# Side-chain swaps in a minibinder against an ESAT-6-like protein

Target, an ESAT-6-like protein: MSGQFRTTAEEMRAFSGRIAEVNSSIQQELSRLNSLVSSITSGWQGQAASAYHQLQEQWNEDATKLNRVLDEIKQAIDATTQQYSATEEDQRSSLSNVQAHFG

Starting binder: DDDFIKRLRKAQKYIRKIADRLEKALDKIEDGDDDGDEELVDAIKSIIELLEELSDALNDFIDD

Folding the sequences together gives this model.
């Protein structure tokens, strides 16, 4: 976190939600694409079908690695934002106890 | 944090790799004589657009 207001818990949560939503859409479209490639190339022989299947294998491998990295990013964001929530709860609880005691 | 930024850039690397592979597939379809692959082209273009959206989100966060 550099700068006073560059990255807030709100911005981190919004970012995490946006990347999860877009990635979910990517996964759905990749599933559709994989089915289409299999269907279209099922009757093909030779190097034309092989070229598509090689590209398909490569983008699926890279998509798996992308999913892993995005999950690690999400977990780091969740841990950071949970620390803020826990700190606020402790402060609020402490103030409430003092007020009730002197009430 | 350096590790958090490194992970964001690693995600961008894989996004670019996937997009590049999909663009190659699209070029092969458009260069071919087979005009029955409209649904395949649509799926590929849709994923490329989503990958660009994801990359933009990562870039915006890194630049901030």
């Amino acid at each position: 976190m550099s700068g006073q207001f560059r990255t807030t818990a709100e911005e981190m949560r919004a970012f995490s939600g946006r990347i999860a939503e877009v990635n979910s859409s990517i996964q759905q479209e990749l599933s559709r694409l994989n089915s289409l490639v299999s269907s279209i190339t099922s009757g093909w022989q030779g190097q034309a079908a092989s070229a598509y299947h090689q590209l398909q294998e490569q983008w699926n491998e890279d998509a798996t690695k992308l999913n892993r990295v995005l999950d690690e990013i999400k977990q780091a964001i969740d841990a950071t934002t949970q620390q803020y929530s826990a700190t606020e709860e402790d402060q609020r609880s402490s103030l409430s106890n003092v007020q009730a005691h002197f009430g | 944090d350096d590790d958090f930024i490194k992970r964001l850039r690693k995600a961008q690397k894989y996004i670019r790799k996937i997009a590049d592979r999909l663009e190659k597939a699209l070029d092969k379809i458009e260069d071919g004589d087979d005009d029955g692959d409209e649904e395949l082209v649509d799926a590929i273009k849709s994923i490329i657009e989503l990958l660009e959206e994801l990359s933009d989100a990562l870039n915006d966060f890194i630049d901030d």

All structures and binding outcomes here were computed, and no affinity measurement backs them.

## Helix 2 and the start of helix 1

Round 1 made the swaps D1S and F61E. Binder D1 had grazed target M1, while F61, near the end of helix 2, lay against target T7, M12 and F15. Predicted binding improved, and this design became the incumbent. S1 made no lasting contact, and E61 retained F15. Glutamate may suit a partly exposed helix end, but the contacts did not explain the gain, and neither swap was tested alone.

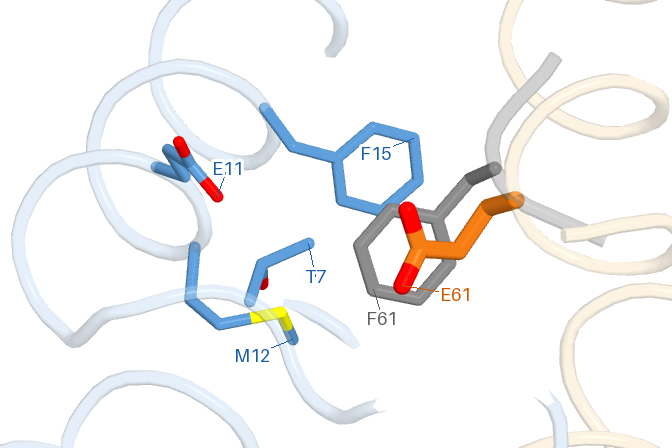
F61E beside target T7, M12 and F15, with the old side chain gray, the new one orange and target residues blue. Here and below, any dashes link polar atoms that lie close in one sampled model; only those that persist from model to model count as bonds in the text.

Round 2 combined I47L and E53L in helix 2, where I47 had touched target E29, L30 and L33, and E53 target V22. Predicted binding was essentially unchanged, so the incumbent stayed. L47 traded L33 for target I26, and L53 only brushed V22. Leucine probably offered much the same nonpolar surface as isoleucine.

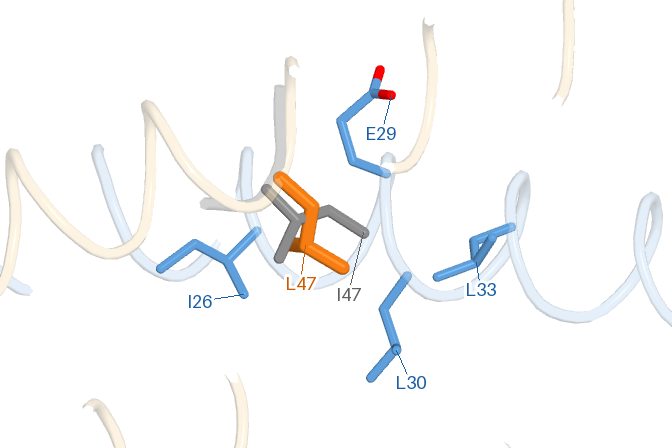
I47L among target I26, E29, L30 and L33.

Round 3 introduced A11F and L54E. Binder A11 had sat just within reach of target L66, V69, L70 and I73, and L54 rested on target I19 and I26. The modelled interaction got weaker. F11 reached target I19, N23, L66 and V69, but neighboring binder residues lost contacts, and E54 touched only V22. The ring may have crowded the interface, or the carboxylate may have been ill suited to a hydrophobic site.

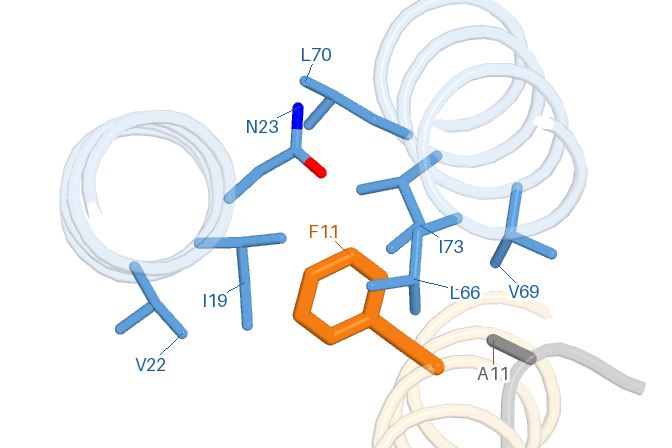
A11F with target I19, N23, L66, V69 and I73.

In round 4, R7V and L58F replaced an arginine that touched target I73 and formed a salt bridge with E72, and a leucine that met target F15. The pair was expected to reduce affinity. V7 kept only I73, whereas F58 spread across target F15, I19, L70 and I73. The wider contact brought no net benefit, perhaps because the ring was too bulky or the valine too short.

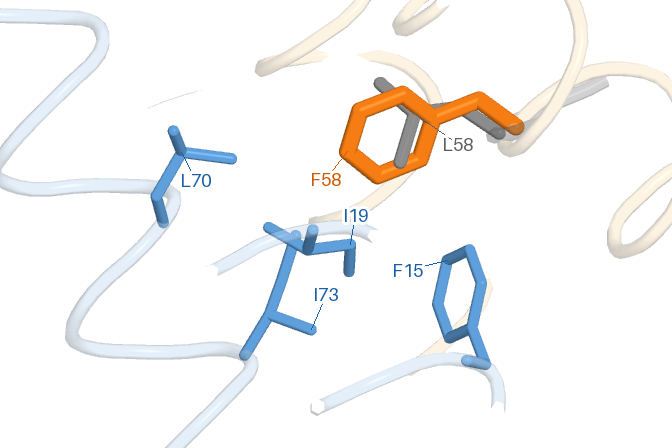
L58F with target F15, I19, L70 and I73.

Round 5 brought together I29V, I47Y and D64E. Binder I29 had leaned on target Y52, I47 on target E29, L30 and L33, and D64 had no steady partner. The modelled interface deteriorated. V29 gained a backbone hydrogen bond to Y52, E64 remained free, and Y47 added target I26. However, binder I44 and L51 lost target L33 and I26, respectively, suggesting that tyrosine held its neighbors away from the surface.

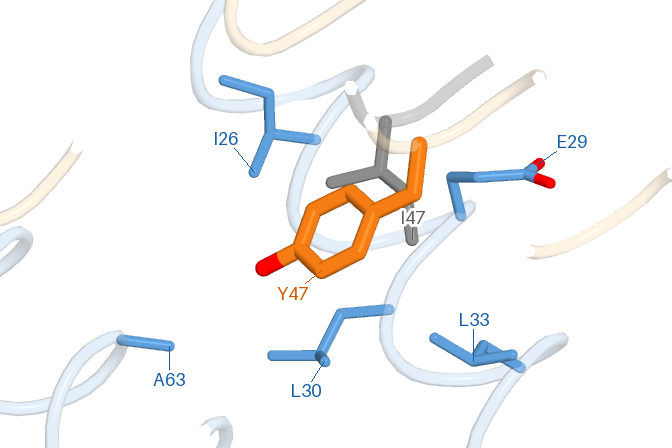
I47Y against target I26, E29, L30 and L33.

Round 6 tried D42S, L54D and E61K. Binder D42 had formed a salt bridge with target R32, L54 contacted target I19 and I26, and E61 target F15. Predicted binding was sharply reduced. S42 lost its partner, D54 touched only V22, and K61 stayed on F15; the bridge from binder R7 to target E72 also disappeared. As in round 3, an acid in place of L54 was a plausible cause, though the other swaps may have contributed.

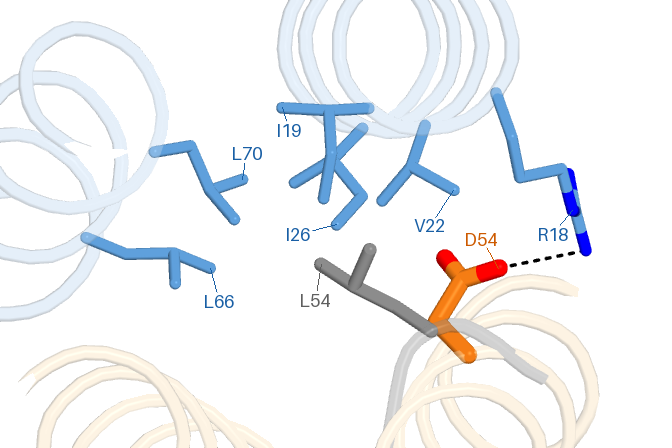
L54D near target I19, V22 and I26.

Round 7 combined R7Y, A57E and L58V, at binder positions that had contacted target E72 and I73, R18, and F15, respectively. There was no appreciable change in predicted binding. Y7 lay against both of the arginine's partners without a salt bridge, E57 formed one with R18, and V58 nearly lost F15. Gains and losses may have cancelled, and the bridge to E72 appeared dispensable in this combination.

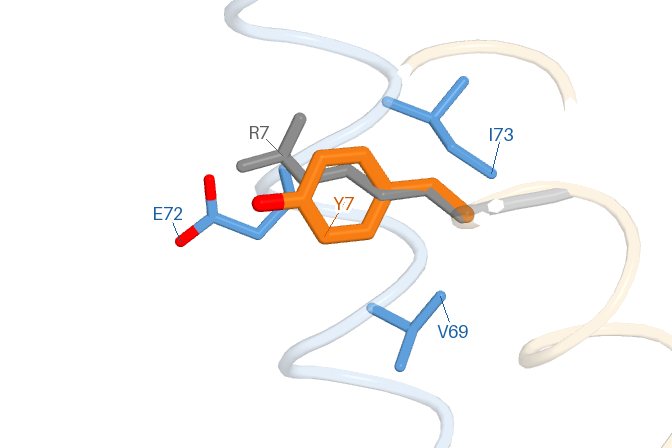
R7Y beside target V69, E72 and I73.

## The surfaces around target L33, Y52 and W59

Round 8 paired I29L with A43V, where the binder had touched target Y52 and L33, respectively. The modelled interaction was about as strong as before, and the incumbent was retained. L29 extended to target W44, and V43 added target R32 and L36. Both sites apparently had room for these aliphatic side chains without rewarding them.

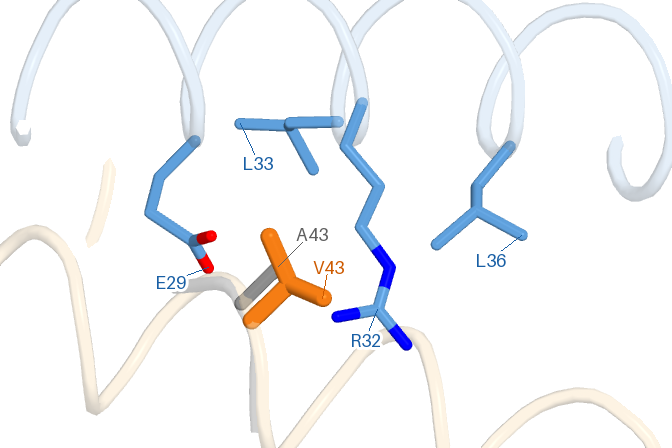
A43V with target R32, L33 and L36.

Round 9 applied I29L and A43V again, together with D42A, which replaced the binder's salt-bridge partner for target R32. Predicted binding again matched the incumbent's. A42 had no stable contact, L29 still reached target W44 and Y52, and V43 met target L33 and L36. Comparison with round 8 suggested that the bridge was worth little, as is common for solvent-exposed ion pairs, making D42S an unlikely main cause of the round 6 loss.

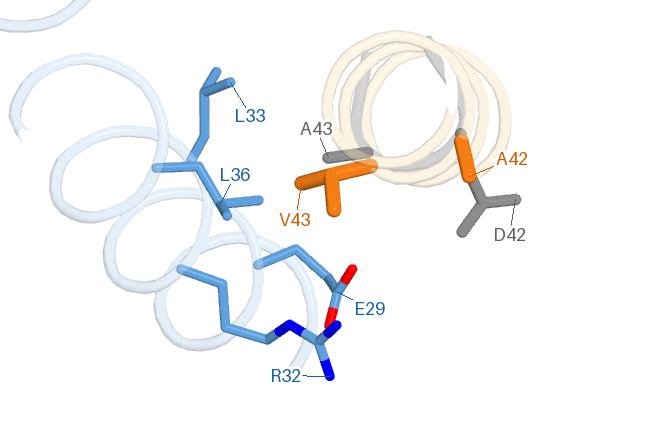
A43V and D42A near target R32, L33 and L36.

Round 10 made the swaps F4V, I18L and E39I. Binder F4 had nestled against target M12, I73 and I77, I18 against target D62, A63 and L66, and E39 against target L36. The modelled interface deteriorated severely. V4 merely grazed target A76, L18 shifted from L66 to W59, and I39 made no lasting contact. Binder K24 and K28 also lost target L55. Removing the ring probably left a hydrophobic patch uncovered, although its share of the loss was not isolated.

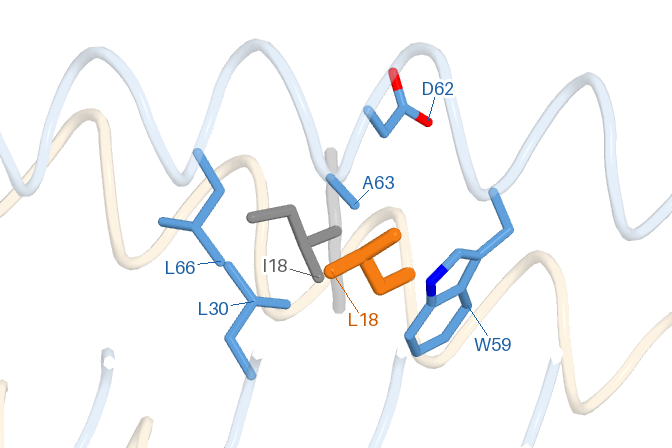
I18L among target W59, D62, A63 and L66.

Round 11 tested K28I, E39D and E53L. Binder K28 had run alongside target A51 and L55, with E39 at target L36 and E53 at V22. The swaps left predicted binding about level. I28 touched target Y52 instead, while D39 and L53 kept the existing partners. These probably peripheral positions seemed to offer little return for added hydrophobicity.

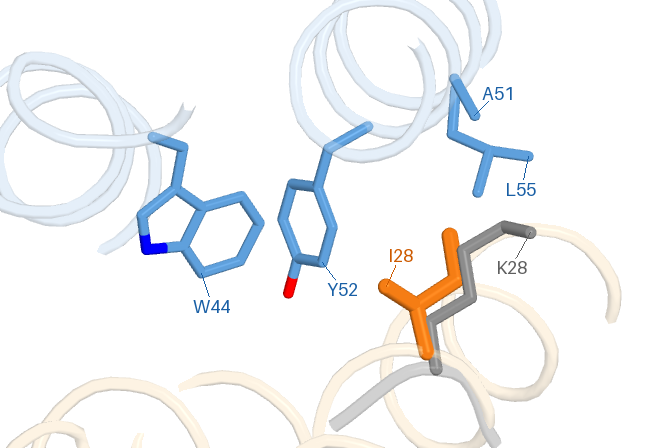
K28I near target A51, Y52 and L55.

## Along helix 1 and across to helix 2

Round 12 combined R7K, R21S and G32R. Binder R7 had touched target I73 and paired with E72. R21 had contacted target L55, Q58 and W59, with a hydrogen bond to Q58 and a salt bridge to D62, while G32 had no steady contact. Predicted binding was stronger, and this design became the incumbent. K7 preserved the E72 bridge, S21 touched only W59, and the binder's new R32 lay against target W44. Arginine can cover an indole ring well, and the smaller residue at 21 may have let helix 1 settle, but no swap could be credited individually.

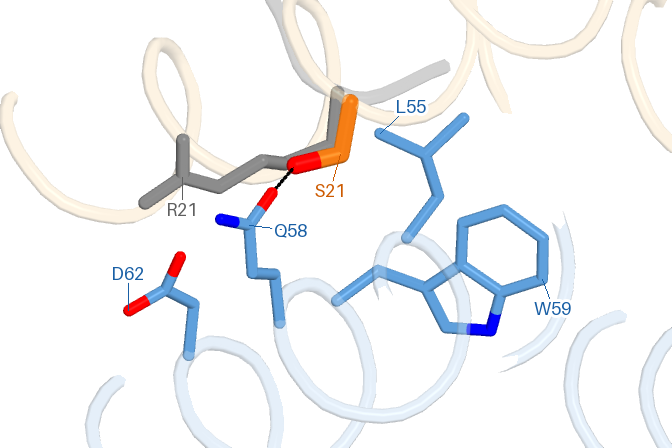
R21S with target L55, Q58, W59 and D62.

Round 13 introduced K28M, S46T and A57L. In the incumbent, K28 touched target A51, Y52 and L55, S46 was hydrogen-bonded to target E29, and A57 lightly met target F15, R18 and I19. Expected affinity hardly moved. M28 lost L55, T46 touched E29 without the hydrogen bond, and L57 rested on R18. Modest nonpolar gains may have offset the lost contacts.

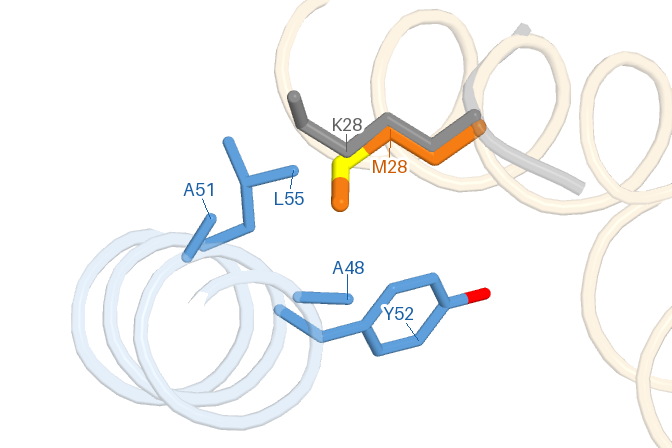
K28M beside target A51, Y52 and L55.

Round 14 made the swaps F4Q, I15L and L54M. Binder F4 had contacted target M12, I73, I77 and F102, I15 target L66, and L54 target I19 and I26. Predicted binding was weaker. Q4 only skimmed target A76 and I77, L15 kept L66, and M54 added target V22, N23 and L70. Hydrogen bonds from binder I29 and S46 were lost. As in round 10, the loss of F4 was a likely cause, though flexible methionine may also have fitted less well than leucine.

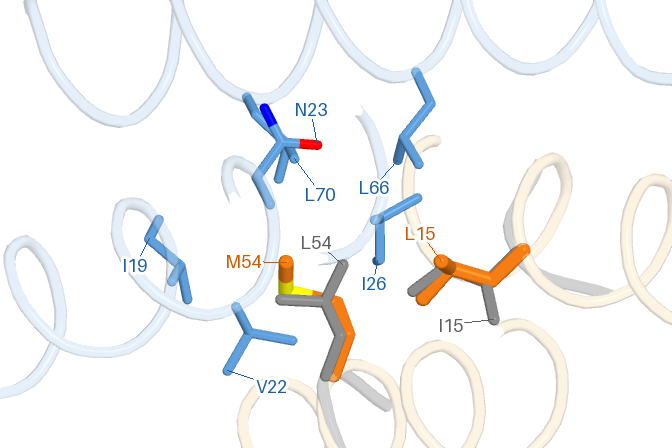
L54M and I15L with target I19, V22, I26, L66 and L70.

Round 15 paired K28M with I47T, replacing the binder's lysine at target A51, Y52 and L55 and its isoleucine at target E29, L30 and L33. The modelled interaction was neither clearly stronger nor weaker. M28 again kept A51 and Y52, T47 retained only L30, and binder K7 lost its salt bridge. Together with rounds 2 and 5, this suggested that position 47 tolerated a smaller side chain more readily than a bulky one.

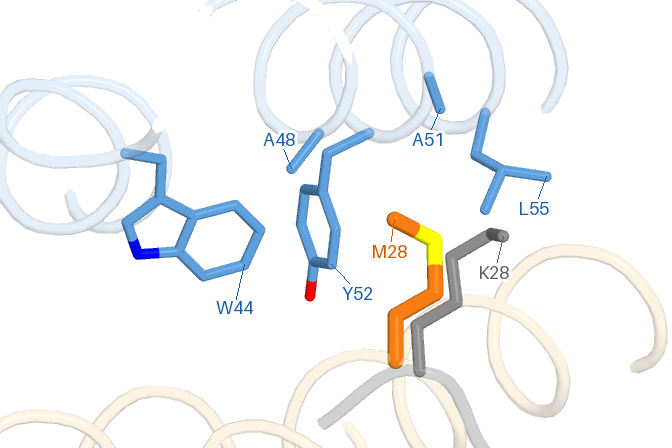
K28M with target W44, A51, Y52 and L55.

Round 16 tried K17R and D35P. Binder K17 had formed a salt bridge with target D62, and D35, in the connecting loop, had no steady partner. Predicted binding was unchanged. R17 kept the bridge but approached the like charge of target K65, and P35 stayed off the target. The swaps probably preserved the interaction that mattered while adding nothing useful.

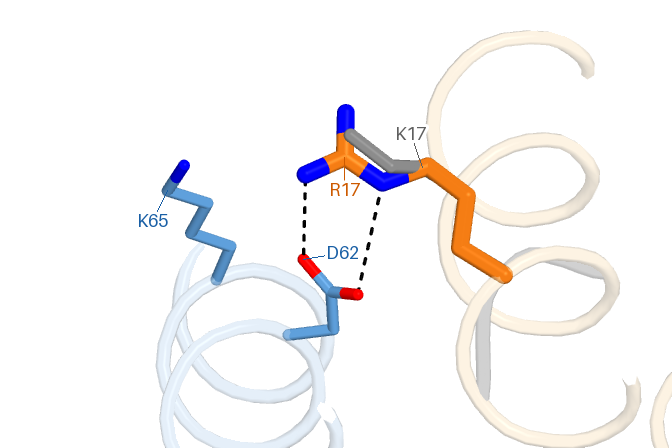
K17R near target D62 and K65.

## The interface as a whole

The best design was the incumbent from round 12, carrying D1S, R7K, R21S, G32R and F61E. Its predicted binding was far stronger than that of the starting binder, and its interface was modelled with confidence.

Final binder: SDDFIKKLRKAQKYIRKIADSLEKALDKIEDRDDDGDEELVDAIKSIIELLEELSDALNDEIDD

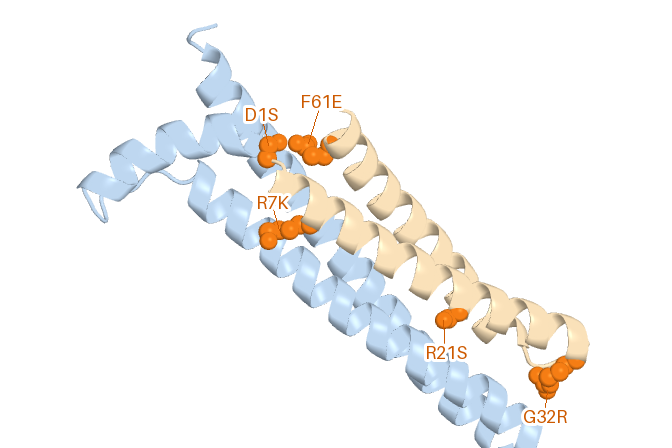
The final complex, with the target pale blue, the binder pale orange and side chains that differ from the start as orange spheres.

The predictions favored an aromatic F4 over target M12, I73 and I77, and an aliphatic L54 against target I19 and I26. Every design that replaced either fared worse, though always alongside other swaps. Binder L8, Y14, I15, I18, L22, L40, I44 and L50 formed much of the remaining hydrophobic face, but were tested little or not at all.

Around that face, the models favored S1 with E61, and the combination of K7 at target E72, a small S21 at target W59 and binder R32 at target W44. Binder positions 28, 42, 43, 53 and 57 accepted substitutions without a predicted benefit. The results argued against acids at 54, small or polar residues at 4, and large rings at 11, 47 or 58. Extra contacts or salt bridges were not in themselves a reliable sign of stronger predicted binding.